A protein surface that mixes aromatic rings, histidines and loops poses a chemical problem: a partner must cover nonpolar groups without stranding polar ones away from water. The DUF664 domain-containing protein from Streptosporangiaceae offered such a surface to a 64-residue minibinder.

Target: MSGESKAVERETLLGYLDSQRKHVLGILDGLGEGDLRKAVLPSGWSPRDLVHHLTWSEVLWFRGAMAADRQVIDTLVAGEFGWKVPEEFSGADVLARYRQTIEQSNRVIGATAIDAVLAWWPTKMFGSGSWRLGSLREVLMHVIVDTATHAGQLDAVRELIDGRQWLVNDDRPAADH

Starting binder: SSSPDEYRAAMERKLQNALDYIRANPDDPSNAVRGRKFLLIMFGKPGYRAEESPLWQEILDAIQ

A model of the two together, with the target as the first chain:
């Protein structure tokens, strides 16, 4: 695969990831703090919880696995990983951190060849065996699937909260009560 | 339907089932690959912190 073809592939996959990131942010637009903390499904998670997970998923895979950022690795190894959201972080804070993390992820992605091997593998979390995500290509595909699945879950949650749906015309105001 | 406790119990059963399979089939060459893919999926489950279950580490130990 040529260098130009690899760059086009990376841009294409990043485009799919960006589309799902925009979906996540767009479906939550206009929700107040109470709704961002509301668990409307029996599984007990809120939009705030889910966006926090997406934030740490991007930190883990891009700044951690692809870039081997020392501070990120130390944080992940110390166990500040997963769905736990510090109580002092509002839903708005979590959304702001997600936007900042997207920018940081994009700097890593833009500096990394699509076929580059991971610089760090999260052995403590996922074991040290022979199978790993093999390259940025596989990491991008994993994060796309994770983000898209969760965007779909947020679509259902948003509809349960106030009836808004993710549509081509998603900038319309929420229906009045 | 299920409550949050029933959901978490079902997720714990999925972890236990995976561990039971691996222990019962220690020579299955797919355990390491399938076990890690399963943990990646479970890590993504909303409302359940699979990585905090004691079963998580037991699965990791079993697929070494």
């Amino acid at each position: 695969m040529s260098g130009e073809s690899k760059a086009v592939e990376r841009e294409t996959l990043l485009g799919y990831l960006d589309s799902q990131r925009k979906h996540v942010l767009g479906i939550l637009d206009g929700l107040g703090e109470g709704d961002l903390r509301k668990a409307v499904l029996p599984s007990g998670w809120s939009p705030r919880d889910l966006v926090h997970h997406l934030t740490w998923s991007e930190v883990l895979w891009f700044r951690g696995a692809m870039a081997a950022d020392r501070q990120v690795i130390d944080t992940l190894v110390a166990g500040e990983f997963g769905w736990k959201v510090p109580e002092e972080f509002s839903g708005a804070d979590v959304l702001a951190r997600y936007r900042q993390t997207i920018e940081q992820s994009n700097r890593v992605i833009g500096a990394t060849a699509i076929d580059a091997v991971l610089a760090w593998w999260p052995t403590k979390m996922f074991g040290s065996g022979s199978w790993r995500l093999g390259s940025l290509r596989e990491v991008l595909m994993h994060v796309i699937v994770d983000t898209a699945t969760h965007a779909g879950q947020l679509d259902a949650v948003r509809e349960l909260i106030d009836g808004r749906q993710w549509l081509v015309n998603d900038d319309r105001p929420a229906a009045d009560h | 339907s299920s409550s949050p406790d029933e959901y978490r119990a079902a997720m714990e059963r999925k972890l236990q089932n995976a561990l039971d399979y691996i222990r019962a089939n220690p020579d299955d060459p797919s355990n390491a690959v399938r076990g890690r893919k399963f943990l990646l999926i479970m890590f993504g489950k909303p409302g359940y912190r699979a990585e905090e279950s004691p079963l998580w580490q037991e699965i990791l130990d079993a697929i070494q």

All structures were computed, and every change in binding reflects a model's prediction about the interface rather than a measurement. Each variant was made from, and compared with, the best design so far, called the parent. Residues belong to the binder unless labelled as the target's.

The starting binder had no reliable placement on the target, so S3→E/V33→I/L39→V/L60→E, spread across its three helices, altered no known contacts. The combination seemed unfavorable to predicted binding. It too lacked a definite pose, leaving no contacts to explain the decline.

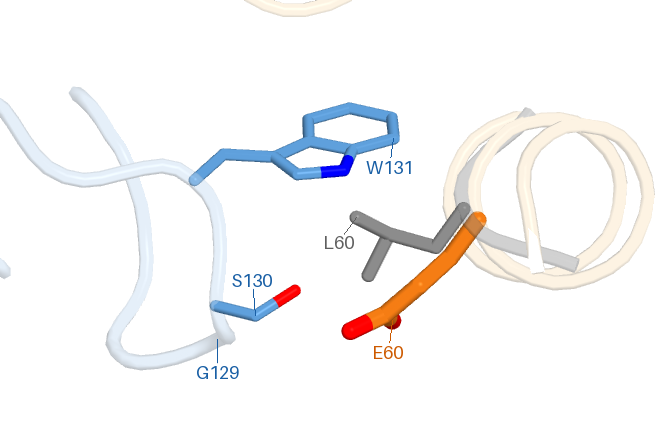
L60→E with target G129, S130 and W131; close-ups show old side chains in gray, new ones in orange and target residues in blue. Dashes in these pictures mark polar contacts in a single prediction; the discussion ignores those that don't recur across predictions.

R49→W/E51→T replaced two charged residues in the loop between helices 2 and 3, again with no established contacts. The binder's modelled hold tightened greatly, and this variant became the parent. W49 lay against target W83 and K84 and hydrogen-bonded to the W83 backbone, while T51 made no lasting contact. The indole may have helped seat the loop, although losing either charge could also have mattered.

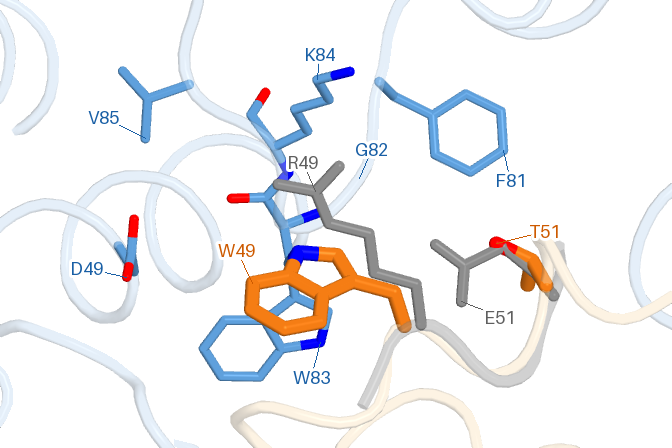
R49→W/E51→T with target F81, G82, W83 and K84.

Y7→E/F43→E/G44→D/W49→R changed that loop and the first two helices. Y7 had rested on target S43, F43 had nestled among target H53, L60, F81, M125 and F126, and G44 had grazed target D146 and its neighbors. The prediction was a large regression, with no dependable pose. Restoring R49 or placing an aspartate near target D146 could have been responsible, but four simultaneous mutations obscured the cause.

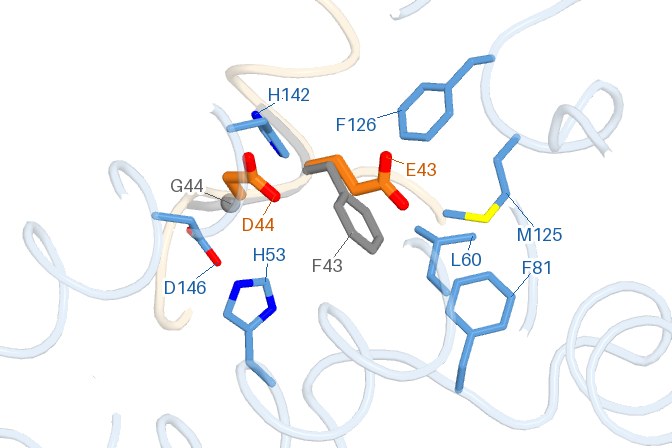
F43→E/G44→D with target H53, F81, F126 and D146.

In K45→R/W56→Q/L60→E/Q64→R, the loop residue K45 had only brushed target W83. W56 and L60 of helix 3 had covered target M125 and F126, with W56 also hydrogen-bonding to the M125 backbone, and the terminal Q64 had bonded to target S128. Predicted binding fell steeply and the pose became uncertain. Polar replacements probably made a poor cover for methionine and phenylalanine.

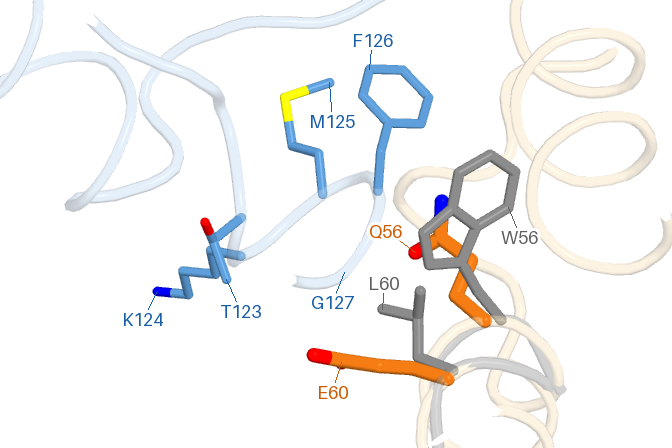
L60→E/W56→Q with target M125, F126 and G127.

P4→D/K37→F/G44→D/W49→R removed the contacts of P4 with target P42 and G44 and of K37 with target W131, and repeated two earlier mutations. It appeared strongly unfavorable in the model, which could no longer place the binder. The shared D44 and R49 were plausible causes, though neither was tested alone.

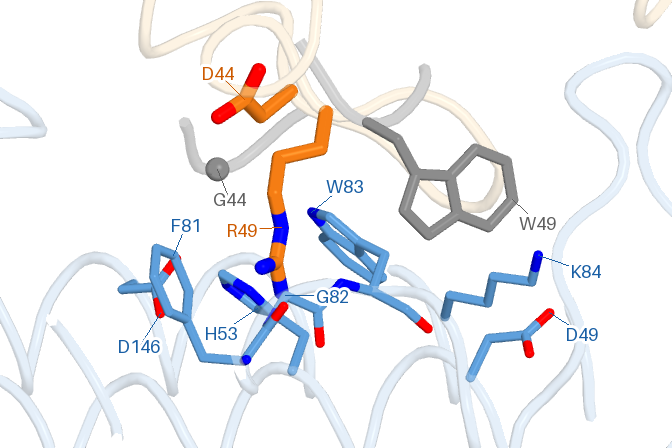
G44→D/W49→R with target H53, W83, K84 and D146.

E52→R/W56→F reversed a loop charge that had skimmed target K84 and shrank the ring beside target M125 and F126. The computed hold loosened drastically, leaving no settled pose. Phenylalanine lacks the indole NH that can donate a hydrogen bond to a backbone carbonyl, and arginine may also have been repelled by the target lysine.

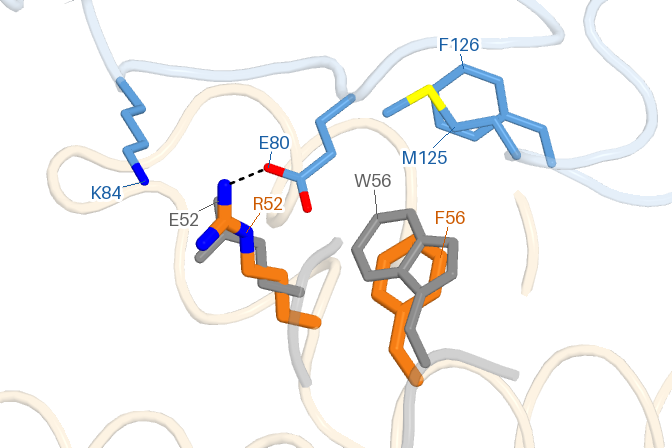
W56→F/E52→R with target K84, M125 and F126.

K37→R/L40→Y enlarged two side chains on helix 2. K37 had leaned on target W131, and L40 had fitted among target W61, F126 and W131. The variant was predicted to fall far behind its parent and had no credible placement. A rigid, hydroxyl-bearing ring may not have fitted the leucine's space.

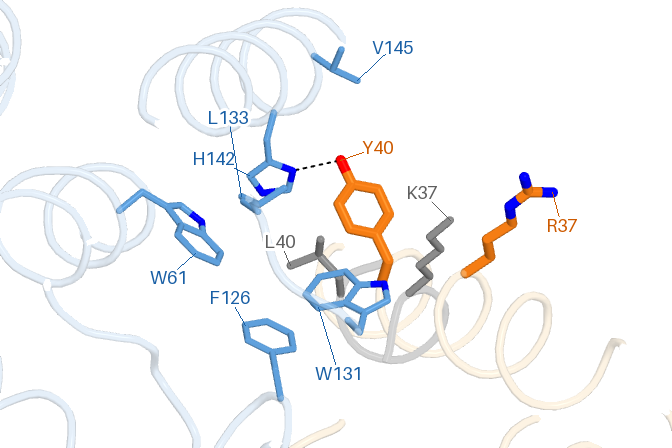
L40→Y/K37→R with target W61, F126 and W131.

Y7→F/W56→F removed the hydroxyl from the ring on target S43 and again replaced the indole at target M125. Predicted binding was sharply down, and the pose was lost. Because F56 had now fared badly with two different partners, tryptophan's size or hydrogen bond seemed important.

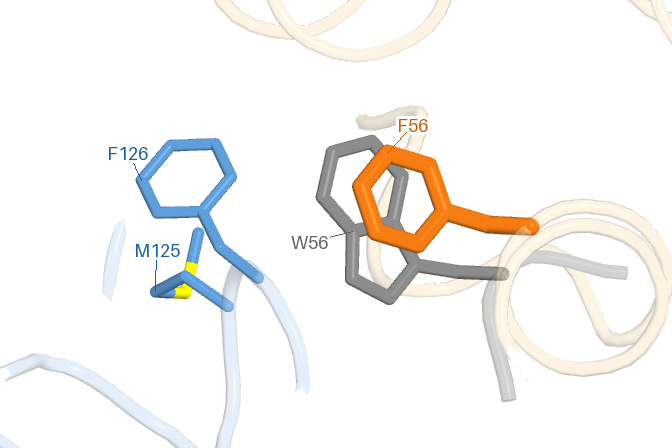
W56→F with target M125 and F126.

S3→F/K37→V altered a serine at the fringe of target P42 and the lysine on target W131. The pair looked very unfavorable to computed binding, and no trustworthy pose emerged. Valine's poor helix propensity might have contributed, but the modest original contacts did not explain so large a loss.

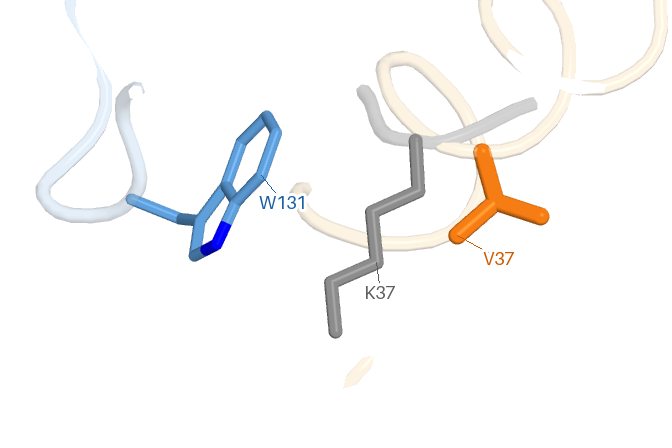
K37→V with target W131.

G44→Y/W56→I put a ring where glycine had approached target H53, W83, D146 and H150, and exchanged the indole on target M125 and F126 for a branched chain. The predicted hold loosened. Y44 reached target V145, D146 and T149, but the binder shifted, I56 scarcely met target M125, and R36 lost its hydrogen bond to the target F126 backbone. The tyrosine's bulk may have displaced helix 2 while helix 3 lost its support.

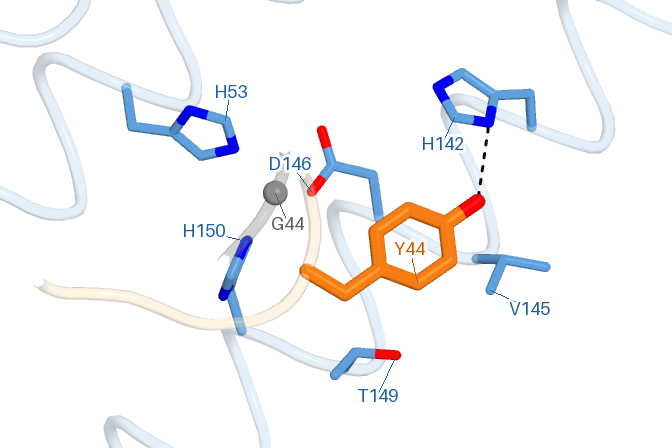
G44→Y with target V145, D146 and T149.

V33→E/R36→F changed two helix 2 residues lying on target W131; R36 had also contacted target G129 and bonded to the target F126 backbone. The model judged this an improvement, and it became the parent. E33 stayed on target W131, while F36 settled among target W121, F126, W131 and L133. Burying a ring in that nonpolar cluster probably outweighed the lost hydrogen bond.

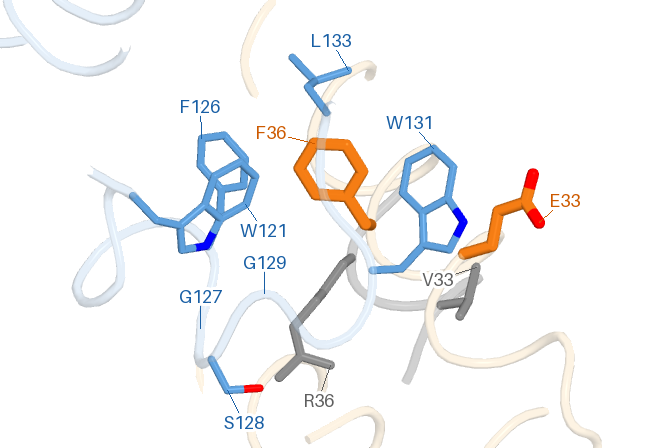
R36→F/V33→E with target W121, F126, W131 and L133.

P4→D/G44→S replaced a proline now only glancing off target P42 and G44, and a glycine whose backbone bonded to target H150. Predicted binding was down. S44 kept that bond and added one to target D146, while D4 remained peripheral. The contacts did not account for the decline, though a new hydrogen bond need not repay the cost of shedding water.

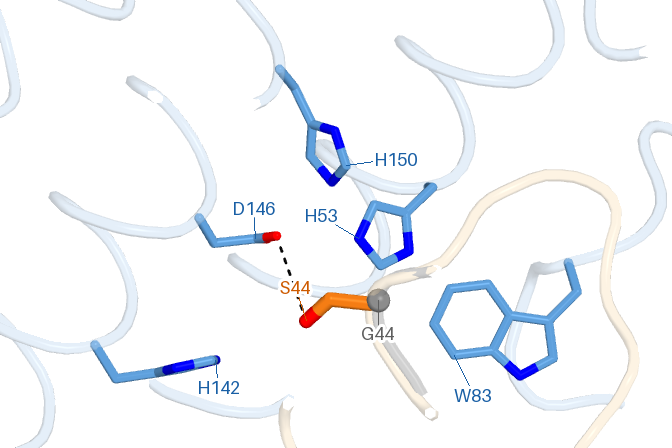
G44→S with target D146 and H150.

E33→I/W49→D exchanged the residue on target W131 and the indole on target W83 and K84. The pair seemed inconsequential for predicted binding, and the parent was kept. I33 still met target W131, and D49 still met target W83. Unless two effects cancelled, position 49 did not need an aromatic ring.

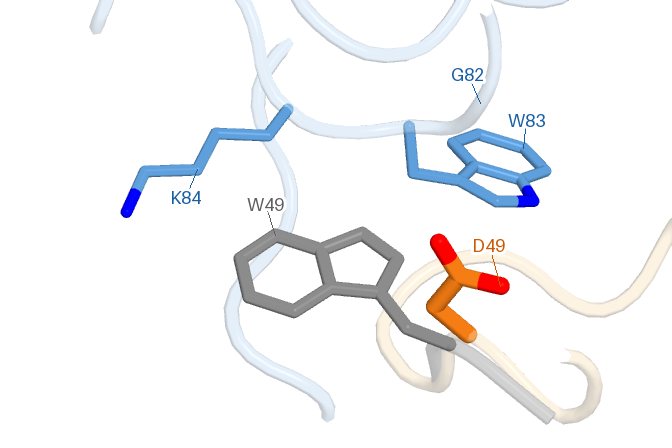
W49→D with target G82, W83 and K84.

F36→Y/K45→F added a hydroxyl to the ring among target W121, F126, W131 and L133, and replaced the lysine at the edge of target W83. The modelled hold weakened severely, with no clear pose remaining. Burying a hydroxyl in that cluster may have been costly, although F45 could have shared the blame.

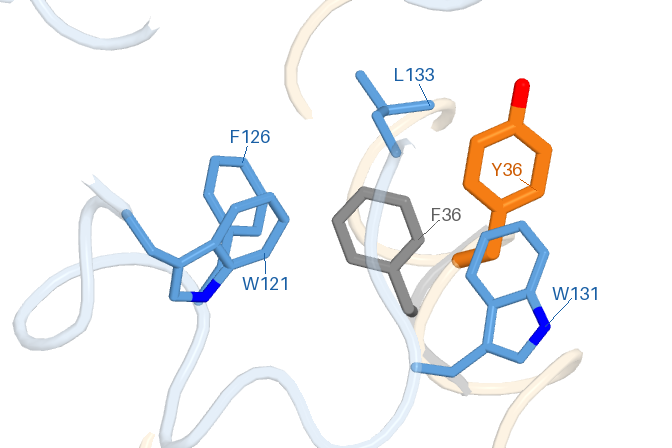
F36→Y with target W121, F126, W131 and L133.

F36→R/W49→R restored the starting arginines in that cluster and beside target W83 and K84. The computed result was a major regression. R36 contacted target W131 and R132, bonding to the latter's backbone, but left the rest of the cluster. R49 made only faint contact, and F43 lost its backbone bond to target W83. Since aspartate had been tolerated at 49, a positive charge near target K84 was a likelier problem there than the missing ring.

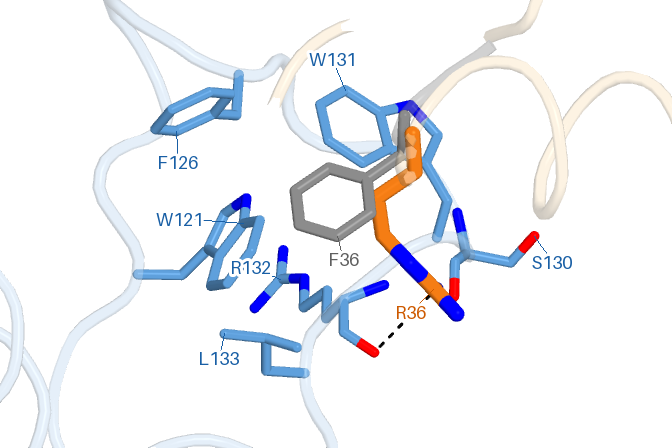
F36→R with target W121, F126, W131 and L133.

P46→E/Y48→L altered the loop where P46 had rested on target W45 and W83 and Y48 had grazed target W83. Predicted binding dropped a long way. E46 found no stable contact, L48 remained marginal, the binder moved, and the backbone bond from F43 to target W83 disappeared. Proline probably both shaped the loop and supplied a compact surface for the tryptophans.

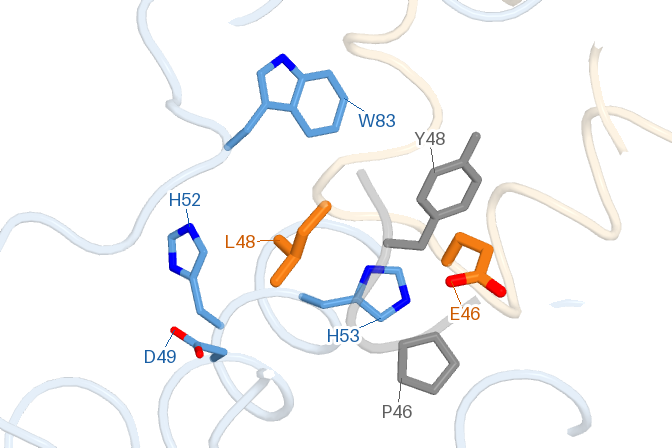
P46→E/Y48→L with target H53 and W83.

K37→E/F43→E/W49→D/T51→I changed the lysine on target W131, the ring among target H53, F81, M125 and F126, the indole on target W83 and K84, and a threonine just reaching target M125. The set appeared favorable to predicted binding and was carried forward. E37 largely withdrew from target W131, while E43 retained target F81 and the backbone bond to target W83. D49 also bonded to target W83, through the target's backbone, and I51 packed against target F81 and M125. Isoleucine may have taken over part of the phenylalanine's role, though no mutation could be credited alone. E43, present in an earlier large loss, was evidently acceptable in this setting.

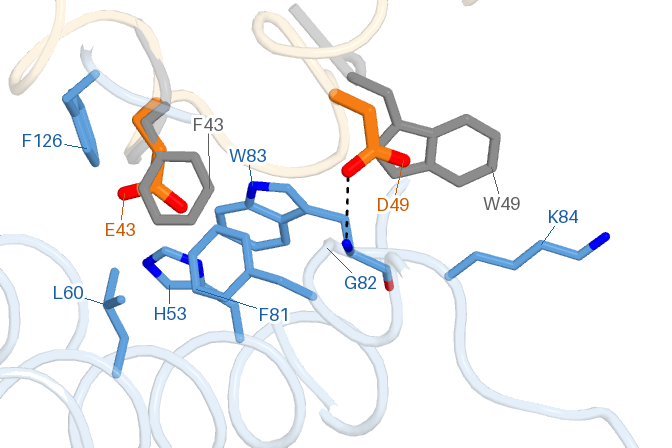
F43→E/W49→D with target F81, W83 and K84.

Y7→Q/E33→F/Y48→V/Q64→T replaced residues on target S43 and W131, a tyrosine at the margin of target W83, and the glutamine now bonded to the target G129 backbone. The predicted hold loosened greatly and the pose became unreliable. Threonine may have been too short for that bond, but the other mutations were equally open to suspicion.

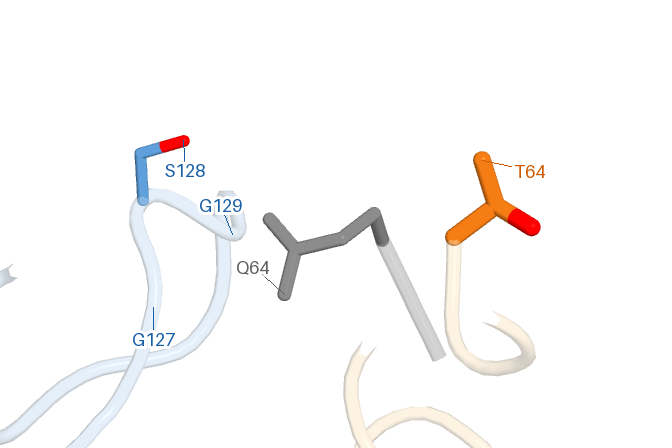
Q64→T with target G127, S128 and G129.

The best design therefore carried V33→E/R36→F/K37→E/F43→E/R49→D/E51→I relative to the start. It had a confidently modelled interface and far better predicted binding.

Final binder: SSSPDEYRAAMERKLQNALDYIRANPDDPSNAERGFEFLLIMEGKPGYDAIESPLWQEILDAIQ

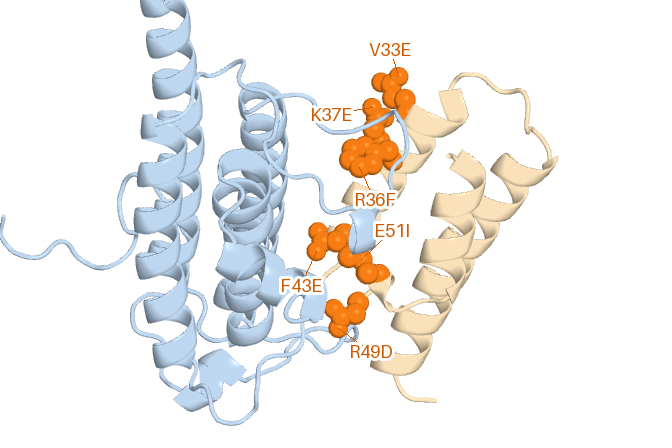
The final complex, with the target in pale blue, the binder in pale orange and side chains that differ from the start as orange spheres.

The predictions favored nonpolar side chains over the target's aromatic patch: phenylalanine at 36 among target W121, F126, W131 and L133, leucines at 40 and 60 on target F126, and isoleucine at 51 against target F81 and M125. They favored tryptophan at 56, which both packed and bonded to the target M125 backbone; every variant replacing it fared worse. Around target W83, they favored glycine at 44, proline at 46, tryptophan or aspartate at 49, and an intact backbone hydrogen bond from position 43, which could be phenylalanine or, in the final setting, glutamate. Y7 and Q64 supplied outlying contacts, while position 33 accepted several side chains. The changes to avoid, all inferred from variants with multiple mutations, were arginine at 49, arginine or tyrosine at 36, tyrosine at 40, glutamate at 46 or 60, and added side chains at 44.